User: The target is an ABM domain-containing protein from Enterobacterales, possibly one domain of it, and the binder is a nanobody.

Target: MSDKPILIIASMIAKPGKGDELYEVLQRCVPPSRLEQGNVHYDLYRSVENSDSFLFHETWKNAAAVDLHEAQPHFLTLLKEAGPLLAEAPLINKI

Starting design: QVQLVESGGGLVQAGGSLRLSCAASGSTSGIDKVGWYRQAPGKQRELVAVISSRGRTGYADSVEGRSTISSDNAKNTVYLQLSSLKPEDTAVYYCNALRINIGSPTLPEEYWGQGTQVTVSS

This is the structural model for those sequences.
């Protein structure tokens, strides 16, 4: 179970008027995450119907790959910069 | 409020081994992950290995098969055993303790040590 691929769906909503700023923060994390050996894919989406709403759709080879990702400097930078821009806690599902 | 002290670095010949220690003190409850990082001169800091609070480990490709991260919770210490050392492993090694707070709007908390130098001669 823990050695199977991990699918992550992370939903984020920016504070009113902060959607573009959040986009810039989130998109900077995409290229370095795709370079991680354990990454299968790492995709950022922005809602057409609500420009403050974002989703990451990611697959990692296993749970250890997720632990490595969550310790990467680019991920920690994303958390620090995105946190003040969010209207609420992210909704994160790991399947 | 968490302090980390690295030790165990030094000069070693290629092919040798070292065990690095990261001793933690202060308010260590709630630490989610401890990572070992390294930074060679002129290069960016890179993740070497990570251990979660549940004991799961992960390794960067550059050290996989040549390193072991482990913890001794009674001593609040995380170890990085490096073996088959190469000159490209020369760097300052840092440990970092992370309180990530996933599922919360609070900012992640990072605590860094001062670093320990590892020098591998050819």
């Amino acid at each position: 179970m823990s050695d199977k691929p991990i699918l992550i769906i992370a939903s984020m909503i920016a504070k009113p008027g902060k959607g573009d700023e959040l986009y810039e923060v989130l998109q900077r994390c995409v290229p370095p995450s795709r370079l991680e050996q354990g990454n299968v894919h790492y995709d950022l989406y922005r809602s057409v119907e609500n420009s403050d709403s974002f989703l990451f759709h990611e697959t990692w080879k296993n749970a250890a790959a997720v632990d490595l990702h969550e310790a990467q400097p680019h991920f920690l930078t994303l958390l620090k910069e995105a946190g003040p821009l969010l209207a609420e806690a992210p909704l994160i599902n790991k399947i | 409020q968490v302090q980390l002290v690295e030790s165990g670095g030094g000069l070693v010949q290629a092919g040798g081994s070292l065990r690095l220690s990261c001793a933690a003190s202060g308010s260590t409850s709630g630490i989610d992950k401890v990572g070992w990082y390294r930074q060679a001169p002129g290069k960016q800091r890179e993740l070497v290995a990570v251990i979660s609070s549940r004991g799961r480990t992960g390794y960067a490709d550059s050290v996989e098969g040549r390193s072991t991260i482990s913890s001794d919770n009674a001593k609040n210490t995380v170890y990085l055993q490096l073996s088959s050392l190469k000159p490209e492993d020369t760097a300052v090694y840092y440990c970092n303790a992370l309180r990530i707070n996933i599922g919360s709007p609070t900012l992640p908390e990072e605590y860094w040590g001062q670093g320990t130098q590892v020098t591998v001669s050819s």

How does this design sit?

Advisor: It lies mainly against the target's helices. With each chain numbered sequentially, the binder's Lys33 forms salt bridges with the target's Asp67 and Glu70, and its Arg56 also pairs with Asp67. Binder residues Tyr37, Leu47 and Val50 cover the target's Leu68 to Pro73, while CDR3 reaches across to target Leu76, Leu79, Lys80 and Ile92. All structures and binding changes here are computed, not measured, and reflect how a model rates each variant's interface.

User: What does G58R in CDR2 do?

Advisor: The mutant is predicted to bind far worse. Gly58 only grazes the target's Leu68, whereas arginine presses against Ala64, Asp67 and Leu68 and forms a salt bridge with Asp67. The binder shifts and its Lys33 loses Asp67, so the new contacts seem to displace existing ones.

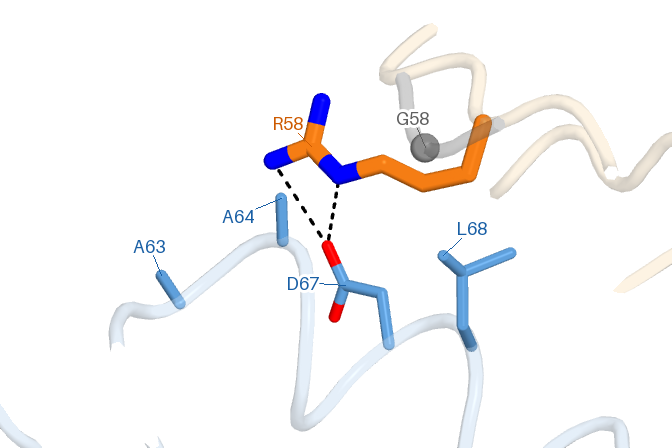
G58R beside target Ala64, Asp67 and Leu68, with the old residue gray, the new one orange and the target blue. These views use one predicted model apiece and draw its polar contacts as dashes; only those that persist from model to model count as bonds in the text.

User: And R56D with E110F?

Advisor: Computed binding goes down. Aspartate replaces Arg56's salt bridge to the target's Asp67 with a probably repulsive like charge. Phe110, in CDR3, still touches target Leu76 and Lys80 but cannot pair with the lysine's charge. Either substitution could be responsible.

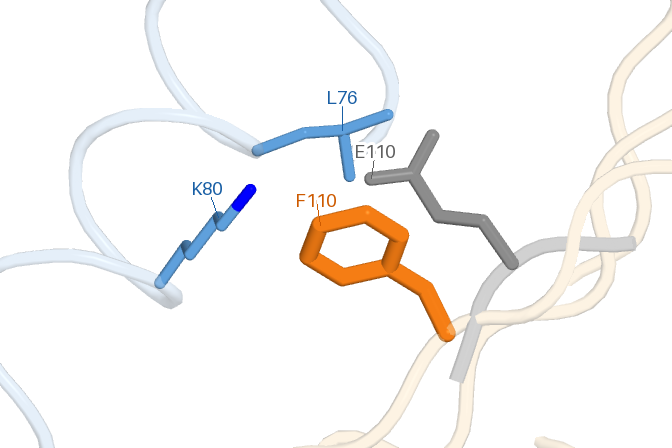
E110F with target Leu76 and Lys80.

User: What about R56M and I102K?

Advisor: This mutant ranks far lower. Met56 touches the target's Met1 and Ala63 but gives up the Asp67 salt bridge. In CDR3, Ile102 rests on target Glu70 and Ile92, whereas lysine finds no lasting partner.

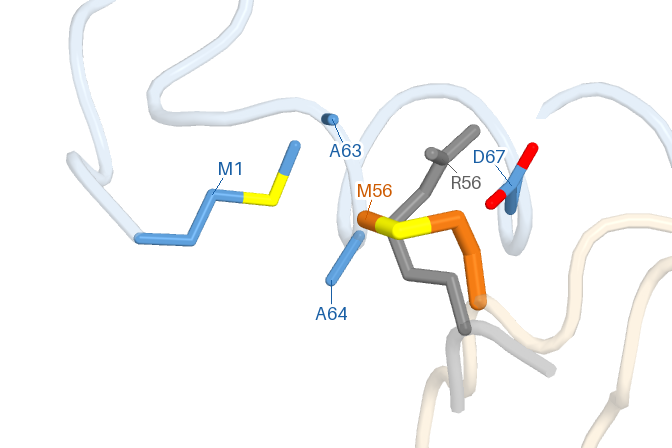
R56M with target Met1, Ala63 and Asp67.

User: How does I100F in CDR3 fare?

Advisor: It is predicted to bind better and becomes the working design. Phenylalanine keeps isoleucine's contact with the target's Glu70 and also reaches Leu79, plausibly covering more hydrophobic surface.

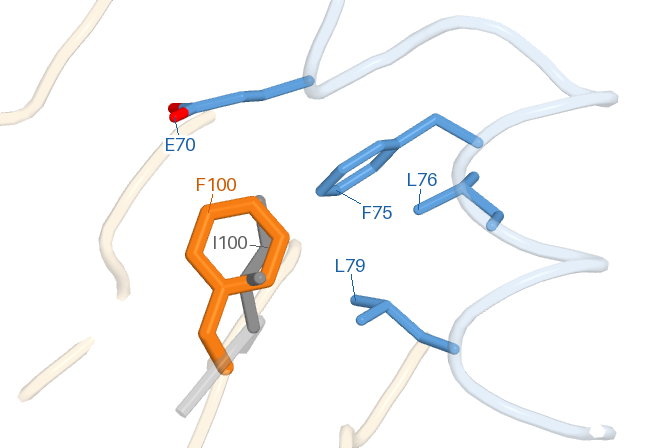
I100F with target Glu70, Phe75, Leu76 and Leu79.

User: What if S52W and L98M are added?

Advisor: They are predicted to weaken binding greatly. Ser52 in CDR2 just brushes the target's Asp67, while tryptophan lies on Asp67 and Glu70. The pose moves and the binder's Lys33 loses its salt bridges to both, which suggests crowding. In CDR3, Met98 keeps leucine's contact with target Leu76 but drops Ala71.

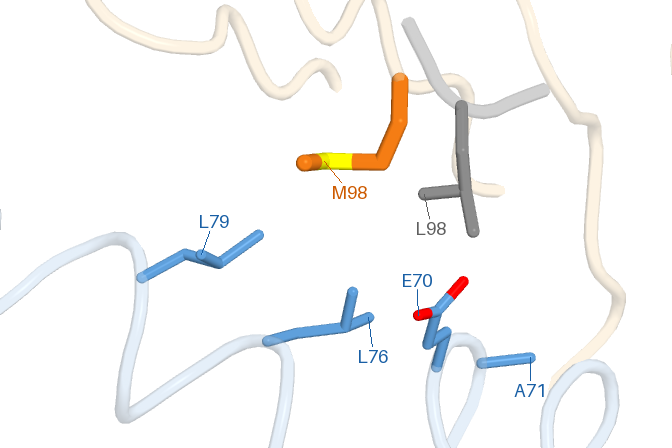
L98M with target Ala71 and Leu76.

User: And K33H with G58V?

Advisor: Computed binding falls sharply. Histidine is shorter than Lys33 and mostly uncharged, and valine adds bulk near the target's Ala64 and Leu68. The model cannot place this mutant reliably, so its contacts offer no explanation.

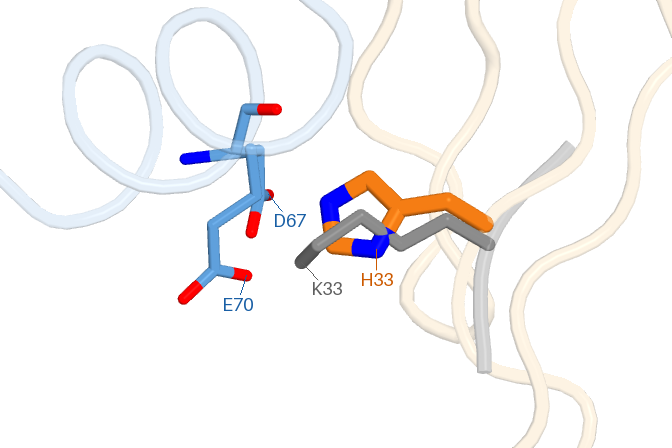
K33H with target Asp67 and Glu70.

User: What happens with L98F and I102T?

Advisor: The pair ranks lower than the working design. Phe98 keeps the target's Ala71 but loses Leu76, so leucine may fit between them better. Ile102 by now only skims target Pro90, and threonine makes no consistent contact.

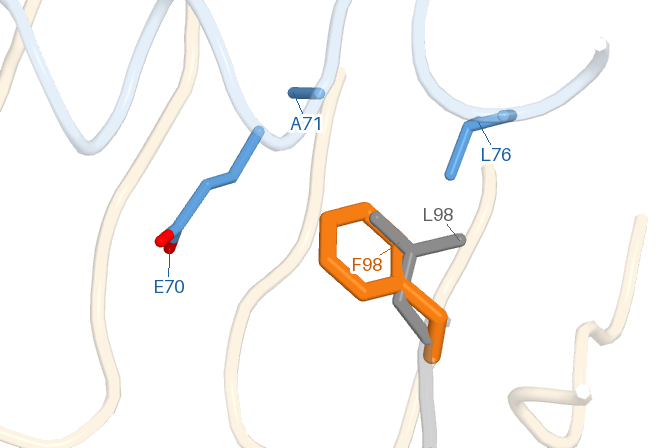
L98F with target Ala71 and Leu76.

User: What about K33R alone?

Advisor: It is predicted to bind much more weakly. Arginine keeps the salt bridge to the target's Glu70 but loses Asp67, and the binder's Glu110 no longer pairs with target Lys80. Positive charge alone is apparently not enough at position 33.

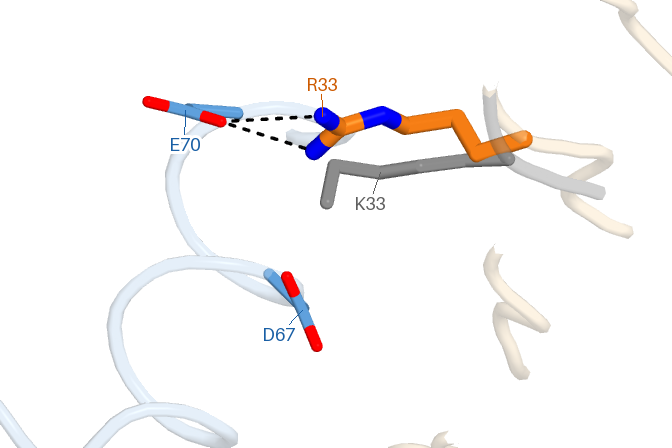
K33R with target Asp67 and Glu70.

User: And K33R together with S104N?

Advisor: This ranks lower than the working design. Arg33 again holds the target's Glu70 without Asp67, and now sits near the like-charged target Lys94. In CDR3, Asn104 loses serine's faint contact with the target loop at Ala87 to Ala89.

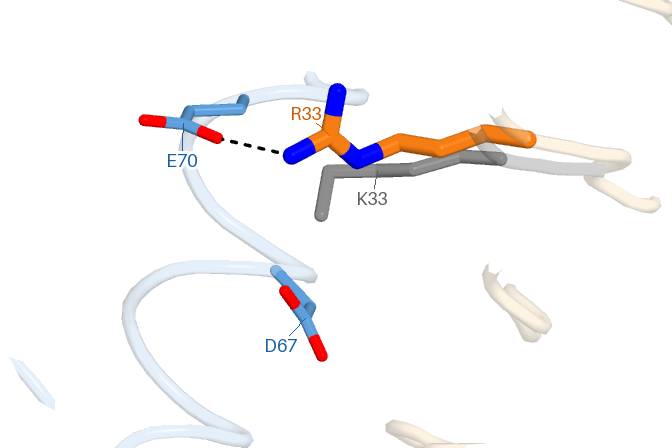
K33R, from the mutant with S104N, beside target Asp67 and Glu70.

User: How do K33Y and I102Y fare?

Advisor: Together they are predicted to strengthen binding, and both enter the working design. Tyr33 lies against the target's Asp67 and Glu70, replacing the salt bridges with hydrogen bonds, so engaging both acids may matter more than charge. Tyr102 settles on target Leu79 and Ile92, where isoleucine only skimmed Pro90. The credit cannot be divided between them.

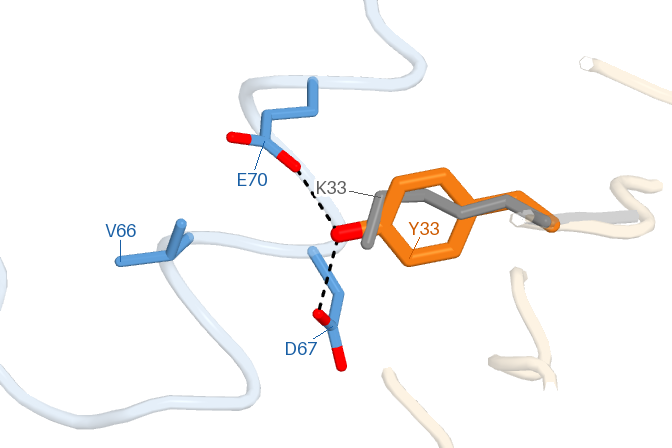
K33Y with target Val66, Asp67 and Glu70.

User: What do G58L and Y59V do?

Advisor: The mutant is predicted to bind far worse, and has no reliable placement. Both original residues only graze the target's Leu68. Arginine, valine and leucine at 58 all appear in much lower-ranked mutants, suggesting little room there, though only arginine is tested alone.

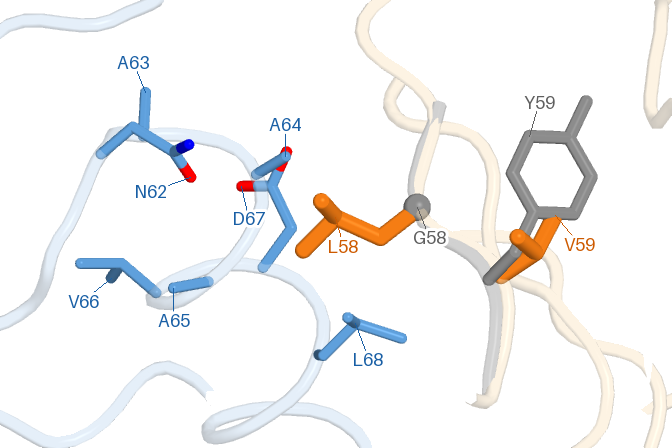
G58L and Y59V, laid onto the working design's pose, beside target Asn62 to Leu68.

User: And Y59R with E110G?

Advisor: Computed binding drops. Arg59 brushes the target's Leu68 just as tyrosine does. Glycine removes Glu110's contact with target Leu76, and the binder's Tyr102 loses Leu79, so a looser CDR3 is one possible cause.

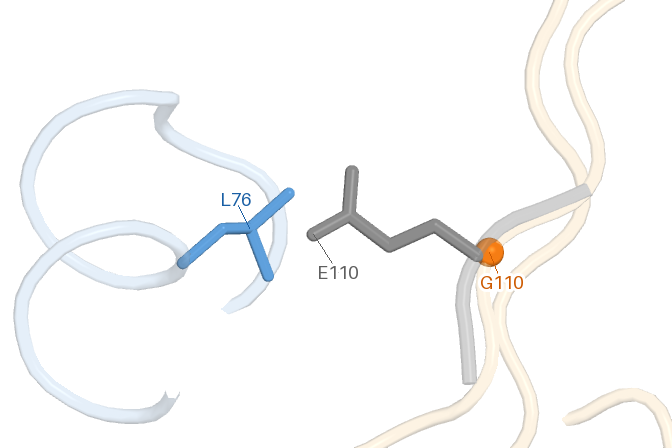
E110G with target Leu76.

User: What about Y59H and F100Y?

Advisor: They are predicted to weaken binding. His59 stays marginal beside the target's Leu68. Tyr100 gains a hydrogen bond to the backbone of target Glu70 but loses Leu76, and the binder's Tyr102 comes away from Leu79 and Ile92. Accommodating the hydroxyl may disturb the loop.

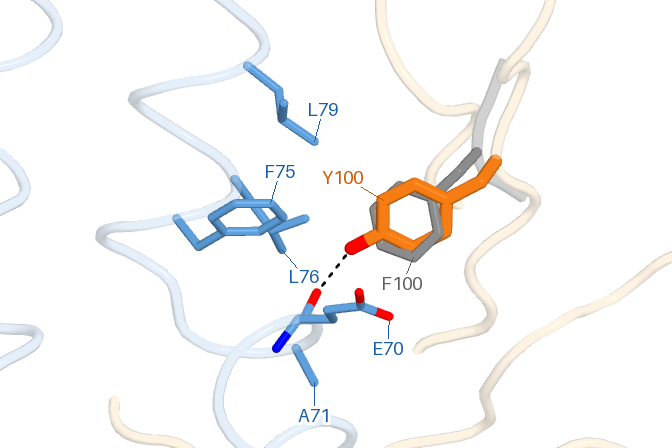
F100Y with target Glu70, Phe75, Leu76 and Leu79.

User: And V50H with Y102T?

Advisor: This mutant ranks far lower, with no trustworthy pose. Val50 in CDR2 sits on the target's Asp67, Leu68 and Ala71, where a larger, polar histidine may not fit. Threonine is probably too short to replace Tyr102 on target Leu79 and Ile92.

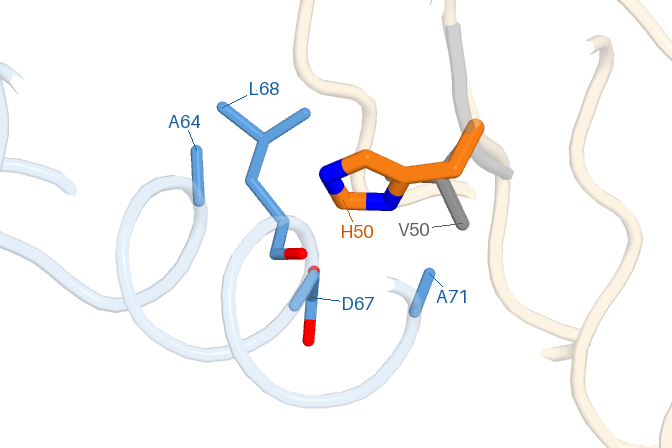
V50H, laid onto the working design's pose, beside target Asp67, Leu68 and Ala71.

User: What happens with R54E and F100I?

Advisor: Computed binding is about unchanged, and the working design stays as it is. Neither residue at 54 in CDR2 holds the target. Ile100 only grazes phenylalanine's partners, target Glu70, Phe75, Leu76 and Leu79. The binder's Tyr102 gains a hydrogen bond to Glu70 and contact with Phe75, which may compensate.

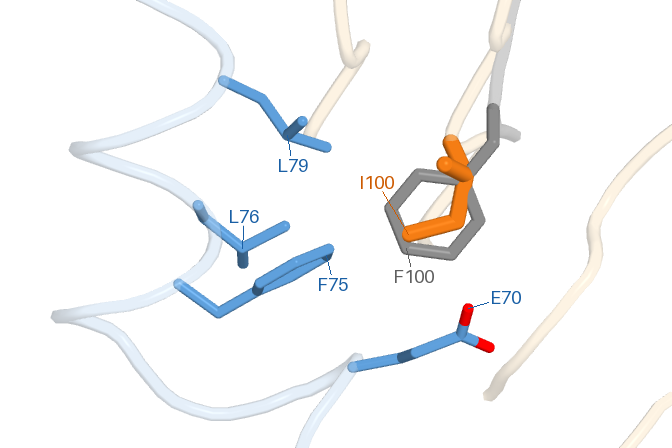
F100I with target Glu70, Phe75, Leu76 and Leu79.

User: And P108V with E110D in CDR3?

Advisor: The mutant is predicted to bind more tightly, and both substitutions are kept. Val108 rests on the target's Leu79 and Lys80, as proline does. Asp110 forms a salt bridge with Lys80, where Glu110 in the working design only lies against Leu76. The binder's Leu107 also gains target Leu79 and Gly83, so both charge pairing and loop packing may contribute.

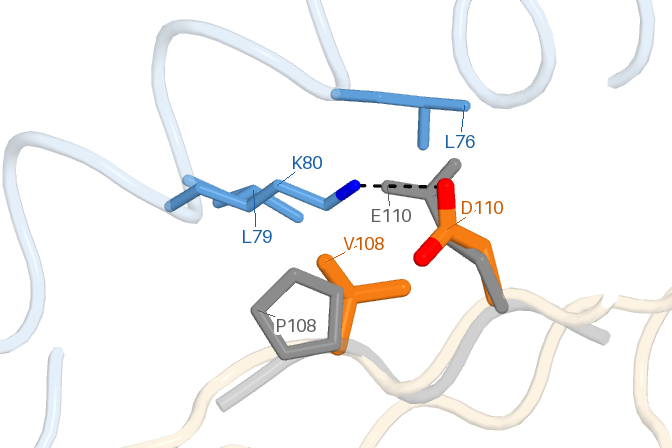
P108V and E110D with target Leu76, Leu79 and Lys80.

User: Which design is best overall?

Advisor: That last mutant, carrying K33Y, I100F, I102Y, P108V and E110D. It is predicted to bind far better than the start, with a confidently modelled interface.

Final design: QVQLVESGGGLVQAGGSLRLSCAASGSTSGIDYVGWYRQAPGKQRELVAVISSRGRTGYADSVEGRSTISSDNAKNTVYLQLSSLKPEDTAVYYCNALRFNYGSPTLVEDYWGQGTQVTVSS

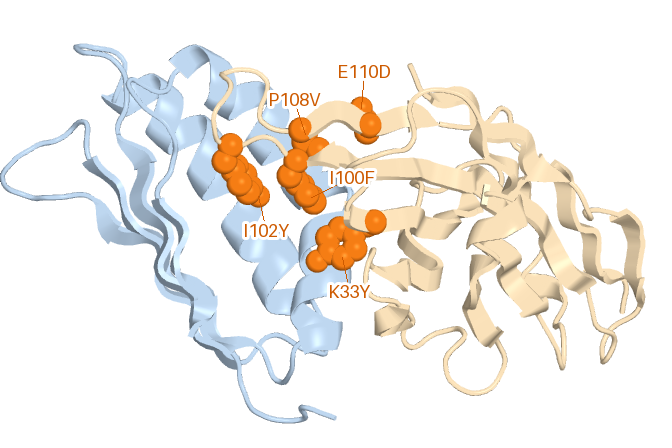
The final complex, with the target pale blue, the binder pale orange and the side chains that differ from the start as orange spheres.

User: What does this target want from a binder?

Advisor: At the target's acidic Asp67 and Glu70, the predictions favor a side chain at binder position 33 that engages both, as tyrosine does, with Arg56 also pairing with Asp67. Binder residues Tyr37, Leu47, Val50 and Leu98 surround target Ala71, with Tyr37 hydrogen bonding to its backbone.

Around the target's hydrophobic Leu79 and Ile92, they favor aromatic residues at binder positions 100 and 102, although the ring at 100 seems less important once Tyr102 is present. Leu107 and Val108 add nonpolar cover, and Asp110 answers the target's Lys80.

They disfavor bulk at binder positions 50, 52 and 58, arginine at 33, losing the charge at 56 or 110, and threonine or lysine at 102. Most of these cautions come from paired substitutions, so those against K33R and G58R are the firmest.